Q: The target is a putative acetyltransferase from bacteria, and the sequence may be one domain of it: MRLECRPMTPQTPQPLTFDSLDTSSRDAVAELFTRTFTASEGEREGILVGNLASELAGLIDDQEVMAIGARQGDALVGCVIFSHLQFEHASRIFMLSPLAVRTAFQRQGIGSQLIRHGLEELQRRSVAVVVTYGDPAFYGKAGFQPIAPGTIQPPFPLSQPQGWLGCSLMGEPLPALPGRPTCVRPFRNPAYW
The binder is a nanobody, numbered sequentially along the chain rather than by an antibody scheme: QVQLQESGGGLVQAGGSLRLSCVASGRTVSDNLMVWFRQAPGKERKFVAAIRGETTDYAESVKGRFTISRDNAKNTVHLQMNSLKPEDTAVYYCHSRGGLFGPSYWGKGTQVTVSS

Folding the sequences together gives this model.
């Protein structure tokens, strides 16, 4: 055996931790989203998503923007961001977007864990509904369901309406909310929808 | 519902050219991100080229050799592949996504094999 000398004990991989982020994580969040989306969609899309995530991370607060990070040790390996949707006569509606898991850490359930932690925290904050624009097969596993047309409108017309999904944190079914909501400023570009 | 169908793959000698096509139905190619990916045997899927509106983007390994383009009348995206190399051998997939985060759709892929 060539390895009779053991200068150090092999270490167990550090466990993942899931915690709320604050604005000090802005650069790490931007890097995560830029690198992840560059790998999957090219540099231009990675820059667009990274800039959006950076703007959102700069707005993290107790009220309008919340982010959950997954870390292995000090390394950020996943992040999900939630932001407030303001309806004229309703409050406590949040949108889940964006979500990234570092390419090497994908398909290990981290995305689902990020969502679960975020939904649990929003429920503790008495948020009633979370919506998302995304893949029904993926988000359906986290309890998101299709939103009937006209029930809860997106901030802008959607290019793929079947991807408009909702999750009730307080009861079923999803409520009917009149009017089109206002999203936080980083999302106010029709081309993102 | 969106469907994507790739064609144009085949066997070609190094230095040769191929032109791939991706025909979309259920959505227009003009209004959406359209992406070509490739996957070599035993490897992860890798980005090749993207087009959104009039803007294009390329992986560094294909810049100058590959060109992505769009034919809106036929609802088709093309990938012109010139100066092909053995490392370009892969299954090439067409991908579309609405907006920045909307649902993703994938074609079934077309095989490209570049012989030395």
């Amino acid at each position: 055996m060539r390895l009779e000398c053991r200068p150090m004990t092999p270490q167990t991989p550090q466990p993942l931790t899931f915690d709320s982020l604050d604005t000090s994580s802005r650069d790490a969040v931007a890097e995560l989203f830029t690198r992840t989306f560059t790998a999957s969609e090219g540099e231009r899309e990675g820059i667009l998503v990274g800039n959006l995530a950076s703007e959102l991370a700069g707005l993290i607060d107790d009220q309008e923007v919340m982010a959950i990070g997954a870390r292995q040790g000090d390394a950020l390996v996943g992040c999900v961001i939630f932001s407030h949707l303001q309806f004229e006569h309703a409050s406590r509606i949040f949108m889940l977007s964006p979500l990234a898991v570092r390419t090497a850490f994908q398909r290990q359930g981290i995305g689902s864990q990020l969502i679960r932690h975020g939904l649990e925290e929003l429920q503790r904050r008495s948020v009633a509904v979370v919506v998302t624009y995304g893949d029904p097969a993926f988000y359906g596993k986290a309890g998101f369901q299709p939103i009937a047309p006209g029930t809860i409108q997106p901030p802008f017309p959607l290019s793929q309406p079947q991807g408009w999904l909702g999750c009730s944190l307080m009861g079923e079914p999803l409520p009917a909310l009149p009017g089109r909501p206002t999203c936080v400023r980083p999302f106010r570009n029709p081309a993102y929808w | 519902q969106v469907q994507l169908q790739e064609s144009g793959g085949g066997l070609v000698q190094a230095g040769g050219s191929l032109r791939l096509s991706c025909v979309a139905s259920g959505r227009t190619v003009s209004d959406n991100l359209m992406v070509w990916f490739r996957q070599a045997p035993g490897k992860e899927r890798k980005f090749v080229a993207a087009i959104r509106g009039e803007t294009t983007d390329y992986a560094e390994s294909v810049k100058g050799r590959f060109t992505i383009s769009r034919d809106n009348a036929k609802n088709t995206v093309h990938l012109q592949m010139n100066s092909l190399k053995p490392e370009d051998t892969a299954v090439y997939y067409c991908h579309s996504r609405g907006g920045l985060f909307g649902p993703s759709y994938w074609g079934k892929g077309t095989q490209v094999t570049v012989s030395s």
How does this starting design sit on the target?

A: It lies across an acidic helix and a neighbouring groove. Nothing here has been measured in a laboratory; the structures and the effects of mutations are all computed. In the model, the binder's R52 (CDR2) and R97 (CDR3) form salt bridges with the target's glutamates, R52 with E45 and R97 with both E41 and E45. L33 (CDR1) rests against the same two glutamates. D57 (CDR2) uses its side chain to hydrogen-bond the backbone of the target's E43 and R44. Further along CDR3, L100 and F101 fill a greasy patch that includes the target's V49, L52 and Y192, while P103 nestles among Y133, G134, P136, Q160 and G163. R27 (CDR1) and Y105 (CDR3) both touch the target's Q160.

Q: Take R97L first, in CDR3. How does this candidate bind the target compared with the running best, which for now is the starting design?

A: It is predicted to bind far more weakly, so the starting design stays. R97 bridges the target's E41 and E45, whereas the leucine variant yields no reliable placement, so its new contacts can't be read. A likely reason is charge: leucine cannot pair with glutamates.

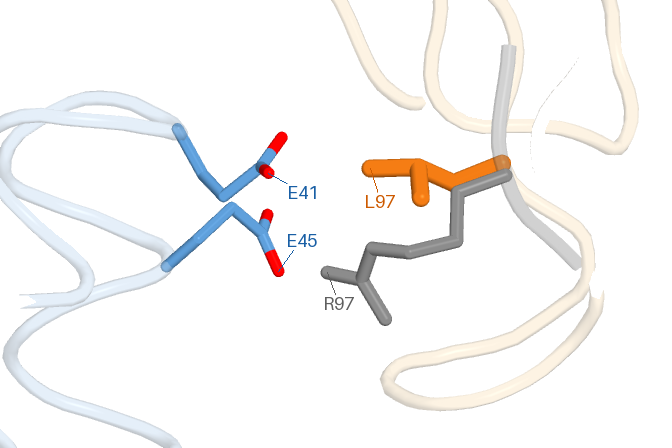
R97L close-up, with the old side chain in gray, the new one in orange and the target's E41 and E45 in blue. Here and below, any dashes link polar atoms that lie close in one sampled model; a bond that most other predictions lack is treated as absent in the text.

Q: Next is R27S, in CDR1. Does it sacrifice binding strength?

A: No, predicted strength improves, and R27S is carried forward. R27 lies against the target's Q160, and S27 hardly reaches it. Meanwhile the binder's N32 gains a hydrogen bond to Q160, Y105 gives up its own bond there but keeps one to Q162, and D57 no longer sits close to the like-charged E43. Perhaps the smaller serine leaves N32 room to reach Q160, though the contacts don't settle it.

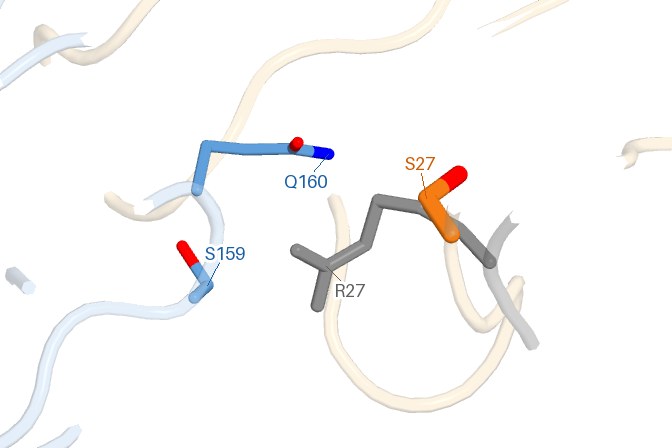
R27S close-up, with the target's S159 and Q160.

Q: On that new running best, consider P103K in CDR3. Does the candidate lose affinity for the target?

A: Yes, a large loss of affinity is predicted, and the mutation is dropped. P103 touches the target's Y133, G134, P136, Q160 and G163. K103 keeps only P136 from that set, adds D135, and makes a hydrogen bond to Q160 through its own backbone. The binder's F101 also loses the target's F187. Proline's compact, rigid ring may suit this spot in a way that a long, flexible lysine does not, even with an acidic residue nearby.

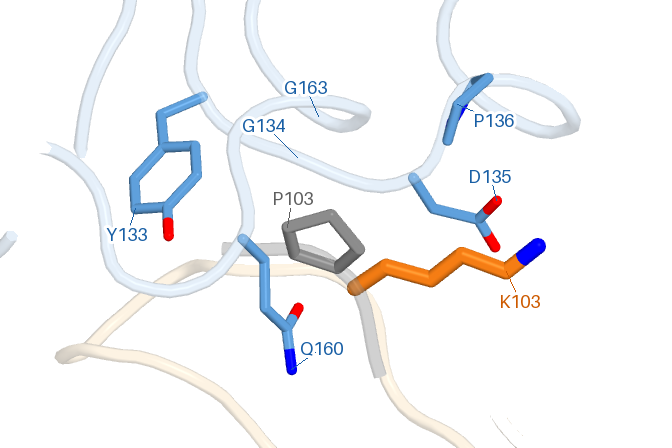
P103K close-up, with the target's Y133, G134, D135, P136, Q160 and G163.

Q: What about G102I, one position earlier in CDR3? How well does the binder recognise the target with it?

A: Recognition is expected to suffer badly, and the running best stands. G102 only grazes the target's Y133 and G134, and the isoleucine variant gives no dependable pose to compare. The plausible reading is size: glycine has no side chain, and there may be little space for a branched one.

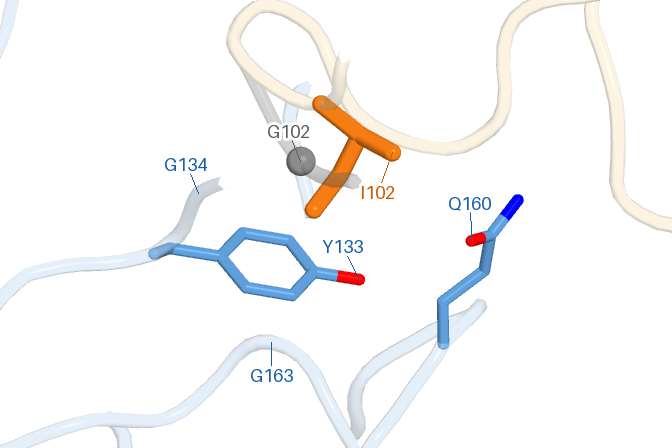
G102I close-up, with the target's Y133, G134, Q160 and G163.

Q: Then G102A asks for much less room at the same position. How does it compare with the running best?

A: It too is predicted to bind far more weakly, and it is not kept. A102 actually gains contact with the target's Y133 and Q160. Elsewhere, N32 loses its hydrogen bond to Q160, L100 loses the target's L48, and D57 shifts from R44 towards G42 and the like-charged E43. Even one added methyl group seems to be too much here, perhaps because it disturbs the loop.

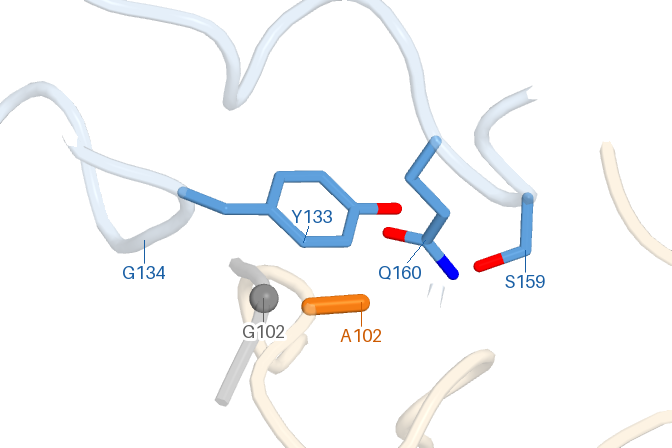
G102A close-up, with the target's Y133, G134, S159 and Q160.

Q: Y105K is at the far end of CDR3. Does it sacrifice binding strength?

A: No, predicted strength is about the same, so the running best is unchanged. Y105 hydrogen-bonds the target's Q162, while K105 has no lasting contact. L100 picks up the target's V49, and P103 lets go of P136. The hydrogen bond from Y105 probably contributes little.

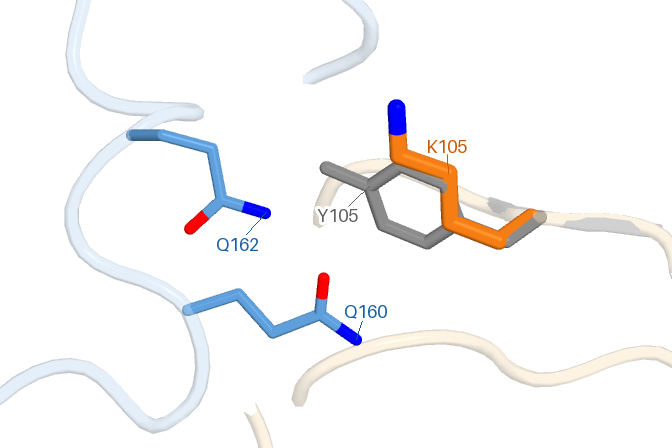
Y105K close-up, with the target's Q160 and Q162.

Q: Back at position 103, P103Y offers an aromatic ring. Does the candidate lose affinity?

A: Yes, and the predicted loss is large, so proline remains. Y103 still touches the target's G134, P136 and G163 and adds D135, but it gives up Y133 and Q160. N32 loses its hydrogen bond to Q160, and F101 loses the target's F37 and V49, despite new contacts from F47, D57 and L100. Tyrosine is probably too bulky to replace the compact proline without disturbing its neighbours.

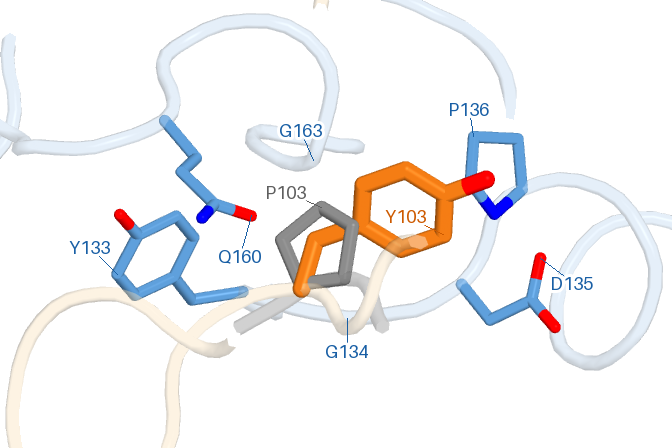
P103Y close-up, with the target's Y133, G134, D135, P136, Q160 and G163.

Q: Now L33R, in CDR1, facing the acidic helix. What does it do to recognition of the target?

A: Recognition is predicted to improve, and L33R joins the running best. L33 merely rests against the target's E41 and E45. R33 forms salt bridges with both, and its side chain also hydrogen-bonds the backbone of E41. The binder's F37 loses its contact with the target's S40. Opposite charges offer a simple explanation for the gain.

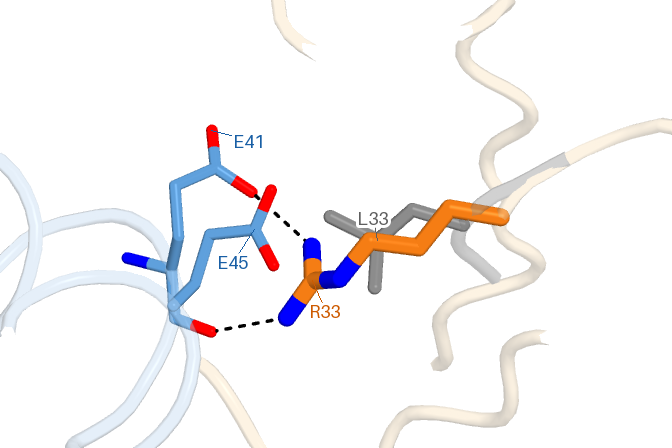
L33R close-up, with the target's E41 and E45.

Q: With R33 in place, Y105T tries a small polar residue in CDR3. How does this candidate compare?

A: It is predicted to bind about as well as the running best, which is kept. The hydrogen bond from Y105 to the target's Q162 disappears, and T105 only brushes Q160. As with lysine at this position, losing that bond appears to cost little.

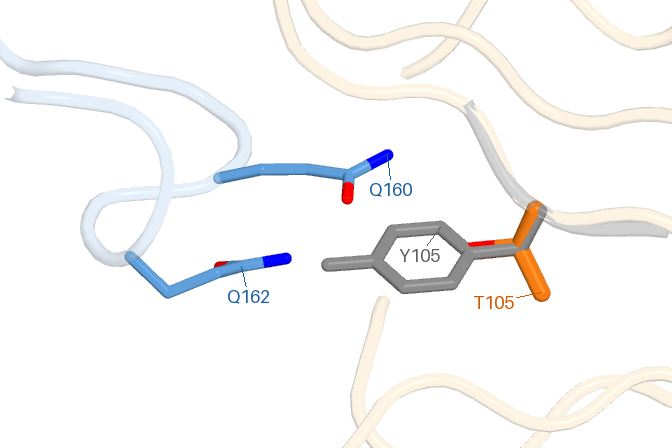
Y105T close-up, with the target's Q160 and Q162.

Q: G98N adds a polar side chain near the start of CDR3. Does it sacrifice binding strength?

A: No, strength is predicted to improve, and G98N is carried forward. G98 hardly meets the target, whereas N98 hydrogen-bonds Y133 and S159 and lies against Q160. The surroundings shift as well: R97 trades its salt bridge with E41 for one with D135, the backbone of S104 hydrogen-bonds D135, G99 loses its backbone bond to S159, and P103 moves off G134. The new polar side chain likely helps by pairing with polar neighbours.

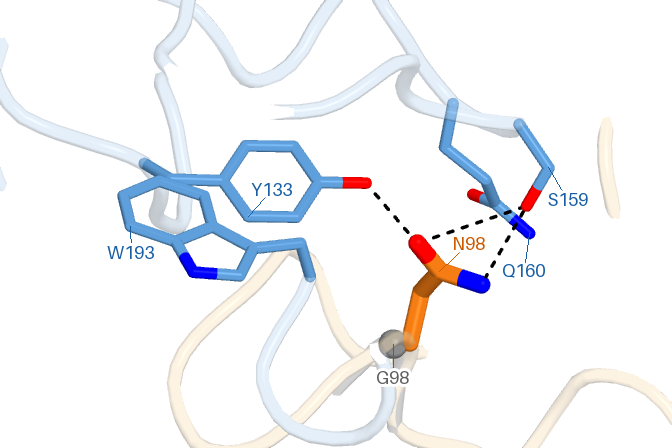
G98N close-up, with the target's Y133, S159, Q160 and W193.

Q: R33Y revisits position 33, now with arginine as the residue being replaced. Does the candidate lose affinity?

A: Yes, a large loss is predicted, so R33 stays. Y33 still hydrogen-bonds the backbone of the target's E41 and touches E41 and E45, but both salt bridges are gone. The binder's E44 also loses its salt bridge with the target's R107, and R97 swings from D135 back to E41. The missing positive charge is the likeliest cause, since tyrosine keeps much of the other contact.

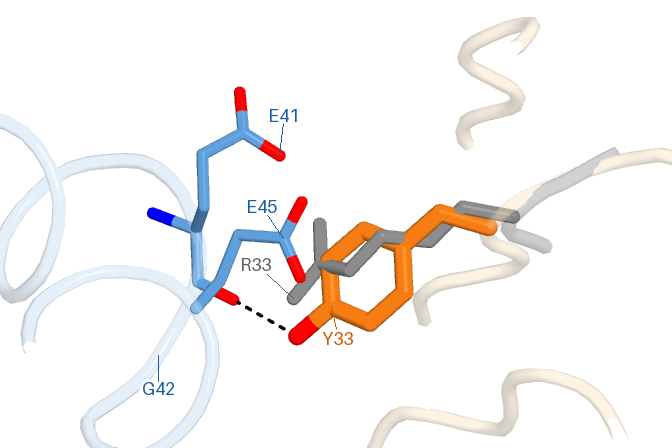
R33Y close-up, with the target's E41, G42 and E45.

Q: S104E puts an acid in CDR3. How does recognition fare?

A: It is predicted to suffer, though less drastically than with R33Y, and S104 is retained. S104 hydrogen-bonds the target's D135 through both its backbone and its side chain; E104 has no stable contact. R97 also leaves D135 for E41. Glutamate and D135 are both negative, so repulsion is a reasonable explanation.

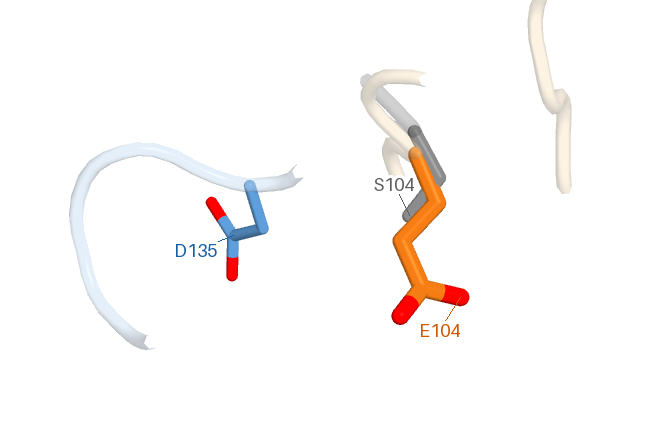
S104E close-up, with the target's D135.

Q: P103L is a greasy alternative to proline. How does it bind compared with the running best?

A: Far more weakly, according to the prediction, and it is set aside. L103 keeps the target's Q160 and G163 and adds G134 and Q162, but loses Y133. N98 loses its hydrogen bond to Y133 and its contact with Q160, while R97 returns from D135 to E41 and E45. Being nonpolar is evidently not enough; proline's rigid shape may be what matters.

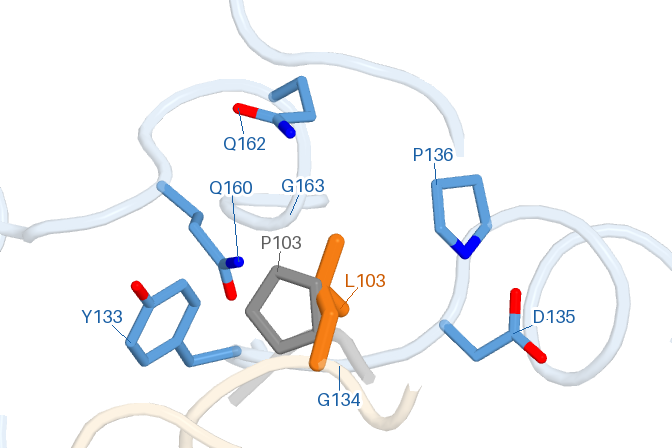
P103L close-up, with the target's Y133, G134, D135, P136, Q160, Q162 and G163.

Q: D57Q, in CDR2, removes a negative charge but stays polar. Does it sacrifice binding strength?

A: Yes, and the predicted sacrifice is large, so D57 is kept. D57 hydrogen-bonds the backbone of the target's E43 and R44 and lies against R44; Q57 retains only the contact with R44. The links from E44 to R107, and from R97 and S104 to D135, vanish too. Glutamine lacks the negative charge that suits a neighbouring arginine, which may be part of the reason.

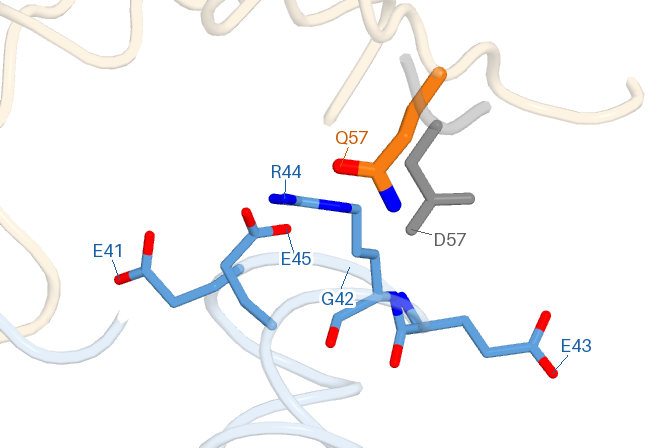
D57Q close-up, with the target's E41, G42, E43, R44 and E45.

Q: L100I is a subtle swap in CDR3. Does the candidate lose affinity?

A: Yes, a large loss is predicted, and L100 remains. I100 still touches the target's L48 and Y192, but it loses V49 and the backbone-to-backbone hydrogen bond with Y192. E44 also loses R107. The two residues are equally greasy, so the difference probably lies in shape, with isoleucine branching closer to the backbone.

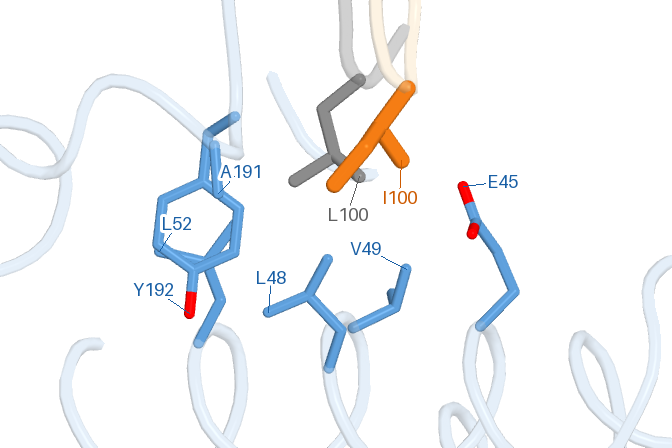
L100I close-up, with the target's E45, L48, V49, L52, A191 and Y192.

Q: G99A adds a single methyl group in CDR3. What happens to recognition?

A: It is predicted to suffer greatly, and glycine is kept. G99 only skims the target's A191, Y192 and W193, while A99 presses against W193. Salt bridges are lost from E44 to R107, R52 to E45, and R97 to D135, although R97 regains E41. The extra methyl may push the loop out of place.

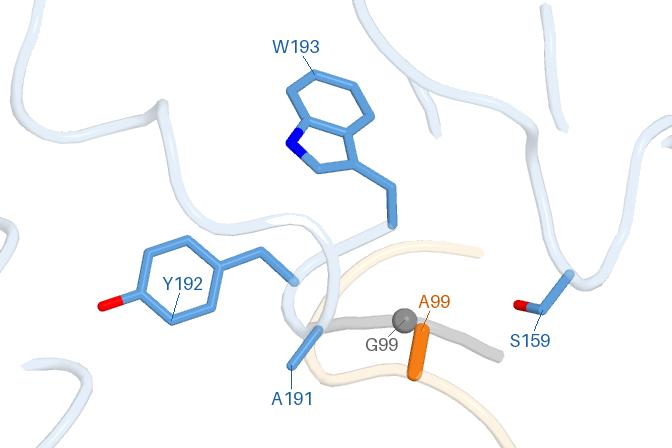
G99A close-up, with the target's S159, A191, Y192 and W193.

Q: And D31N, in CDR1, which removes a charge? How does it compare with the running best?

A: It is expected to bind about equally well, so the running best is unchanged. Neither D31 nor N31 has a stable contact with the target, which fits the result. R97 does lose its salt bridge with D135 in this model, and P103 gains G134, so that bridge alone may not decide much.

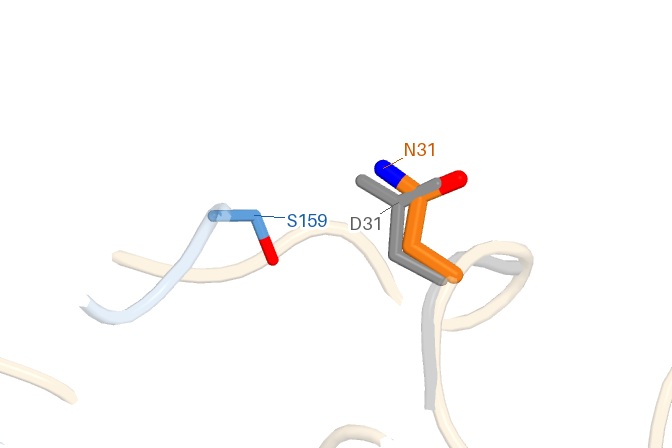
D31N close-up, with the target's S159.

Q: Which design finishes as the overall best?

A: The one carrying R27S, L33R and G98N, predicted to bind far better than the starting design: QVQLQESGGGLVQAGGSLRLSCVASGSTVSDNRMVWFRQAPGKERKFVAAIRGETTDYAESVKGRFTISRDNAKNTVHLQMNSLKPEDTAVYYCHSRNGLFGPSYWGKGTQVTVSS

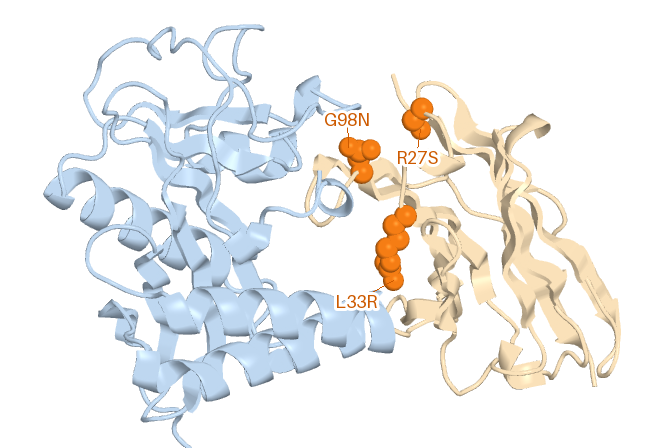
The whole final complex, with the target in pale blue, the binder in pale orange and the side chains that differ from the start as orange spheres.

Q: So what does this target want from a binder?

A: The predictions favor positive charge against the acidic helix. Arginine at 33 does better than leucine or tyrosine, and R97 does better than leucine, though whether R97 needs E41, E45 or D135 remains unclear because its partner keeps changing. R52 bridges E45 as well, but no substitution tests it. Beside the target's R44, the acidic D57 is favored over glutamine.

In CDR3, shape seems to matter as much as chemistry. Glycine is favored at 99 and 102, where even alanine is predicted to be costly. Leucine is favored over isoleucine at 100, and proline at 103 over lysine, tyrosine and leucine. F101 fills the greasy patch, but it is never varied. Asparagine at 98 suits the polar group of Y133, S159 and Q160, and a small serine at 104 is preferred to an acid beside D135.

Positions 31 and 105 tolerate the changes tried, which leaves them open for other purposes. At 27, serine is favored over arginine, for reasons the contacts only partly explain. The main things to avoid are losing positive charge opposite the glutamates, placing negative charge near D135, and adding bulk to the CDR3 glycines at 99 and 102.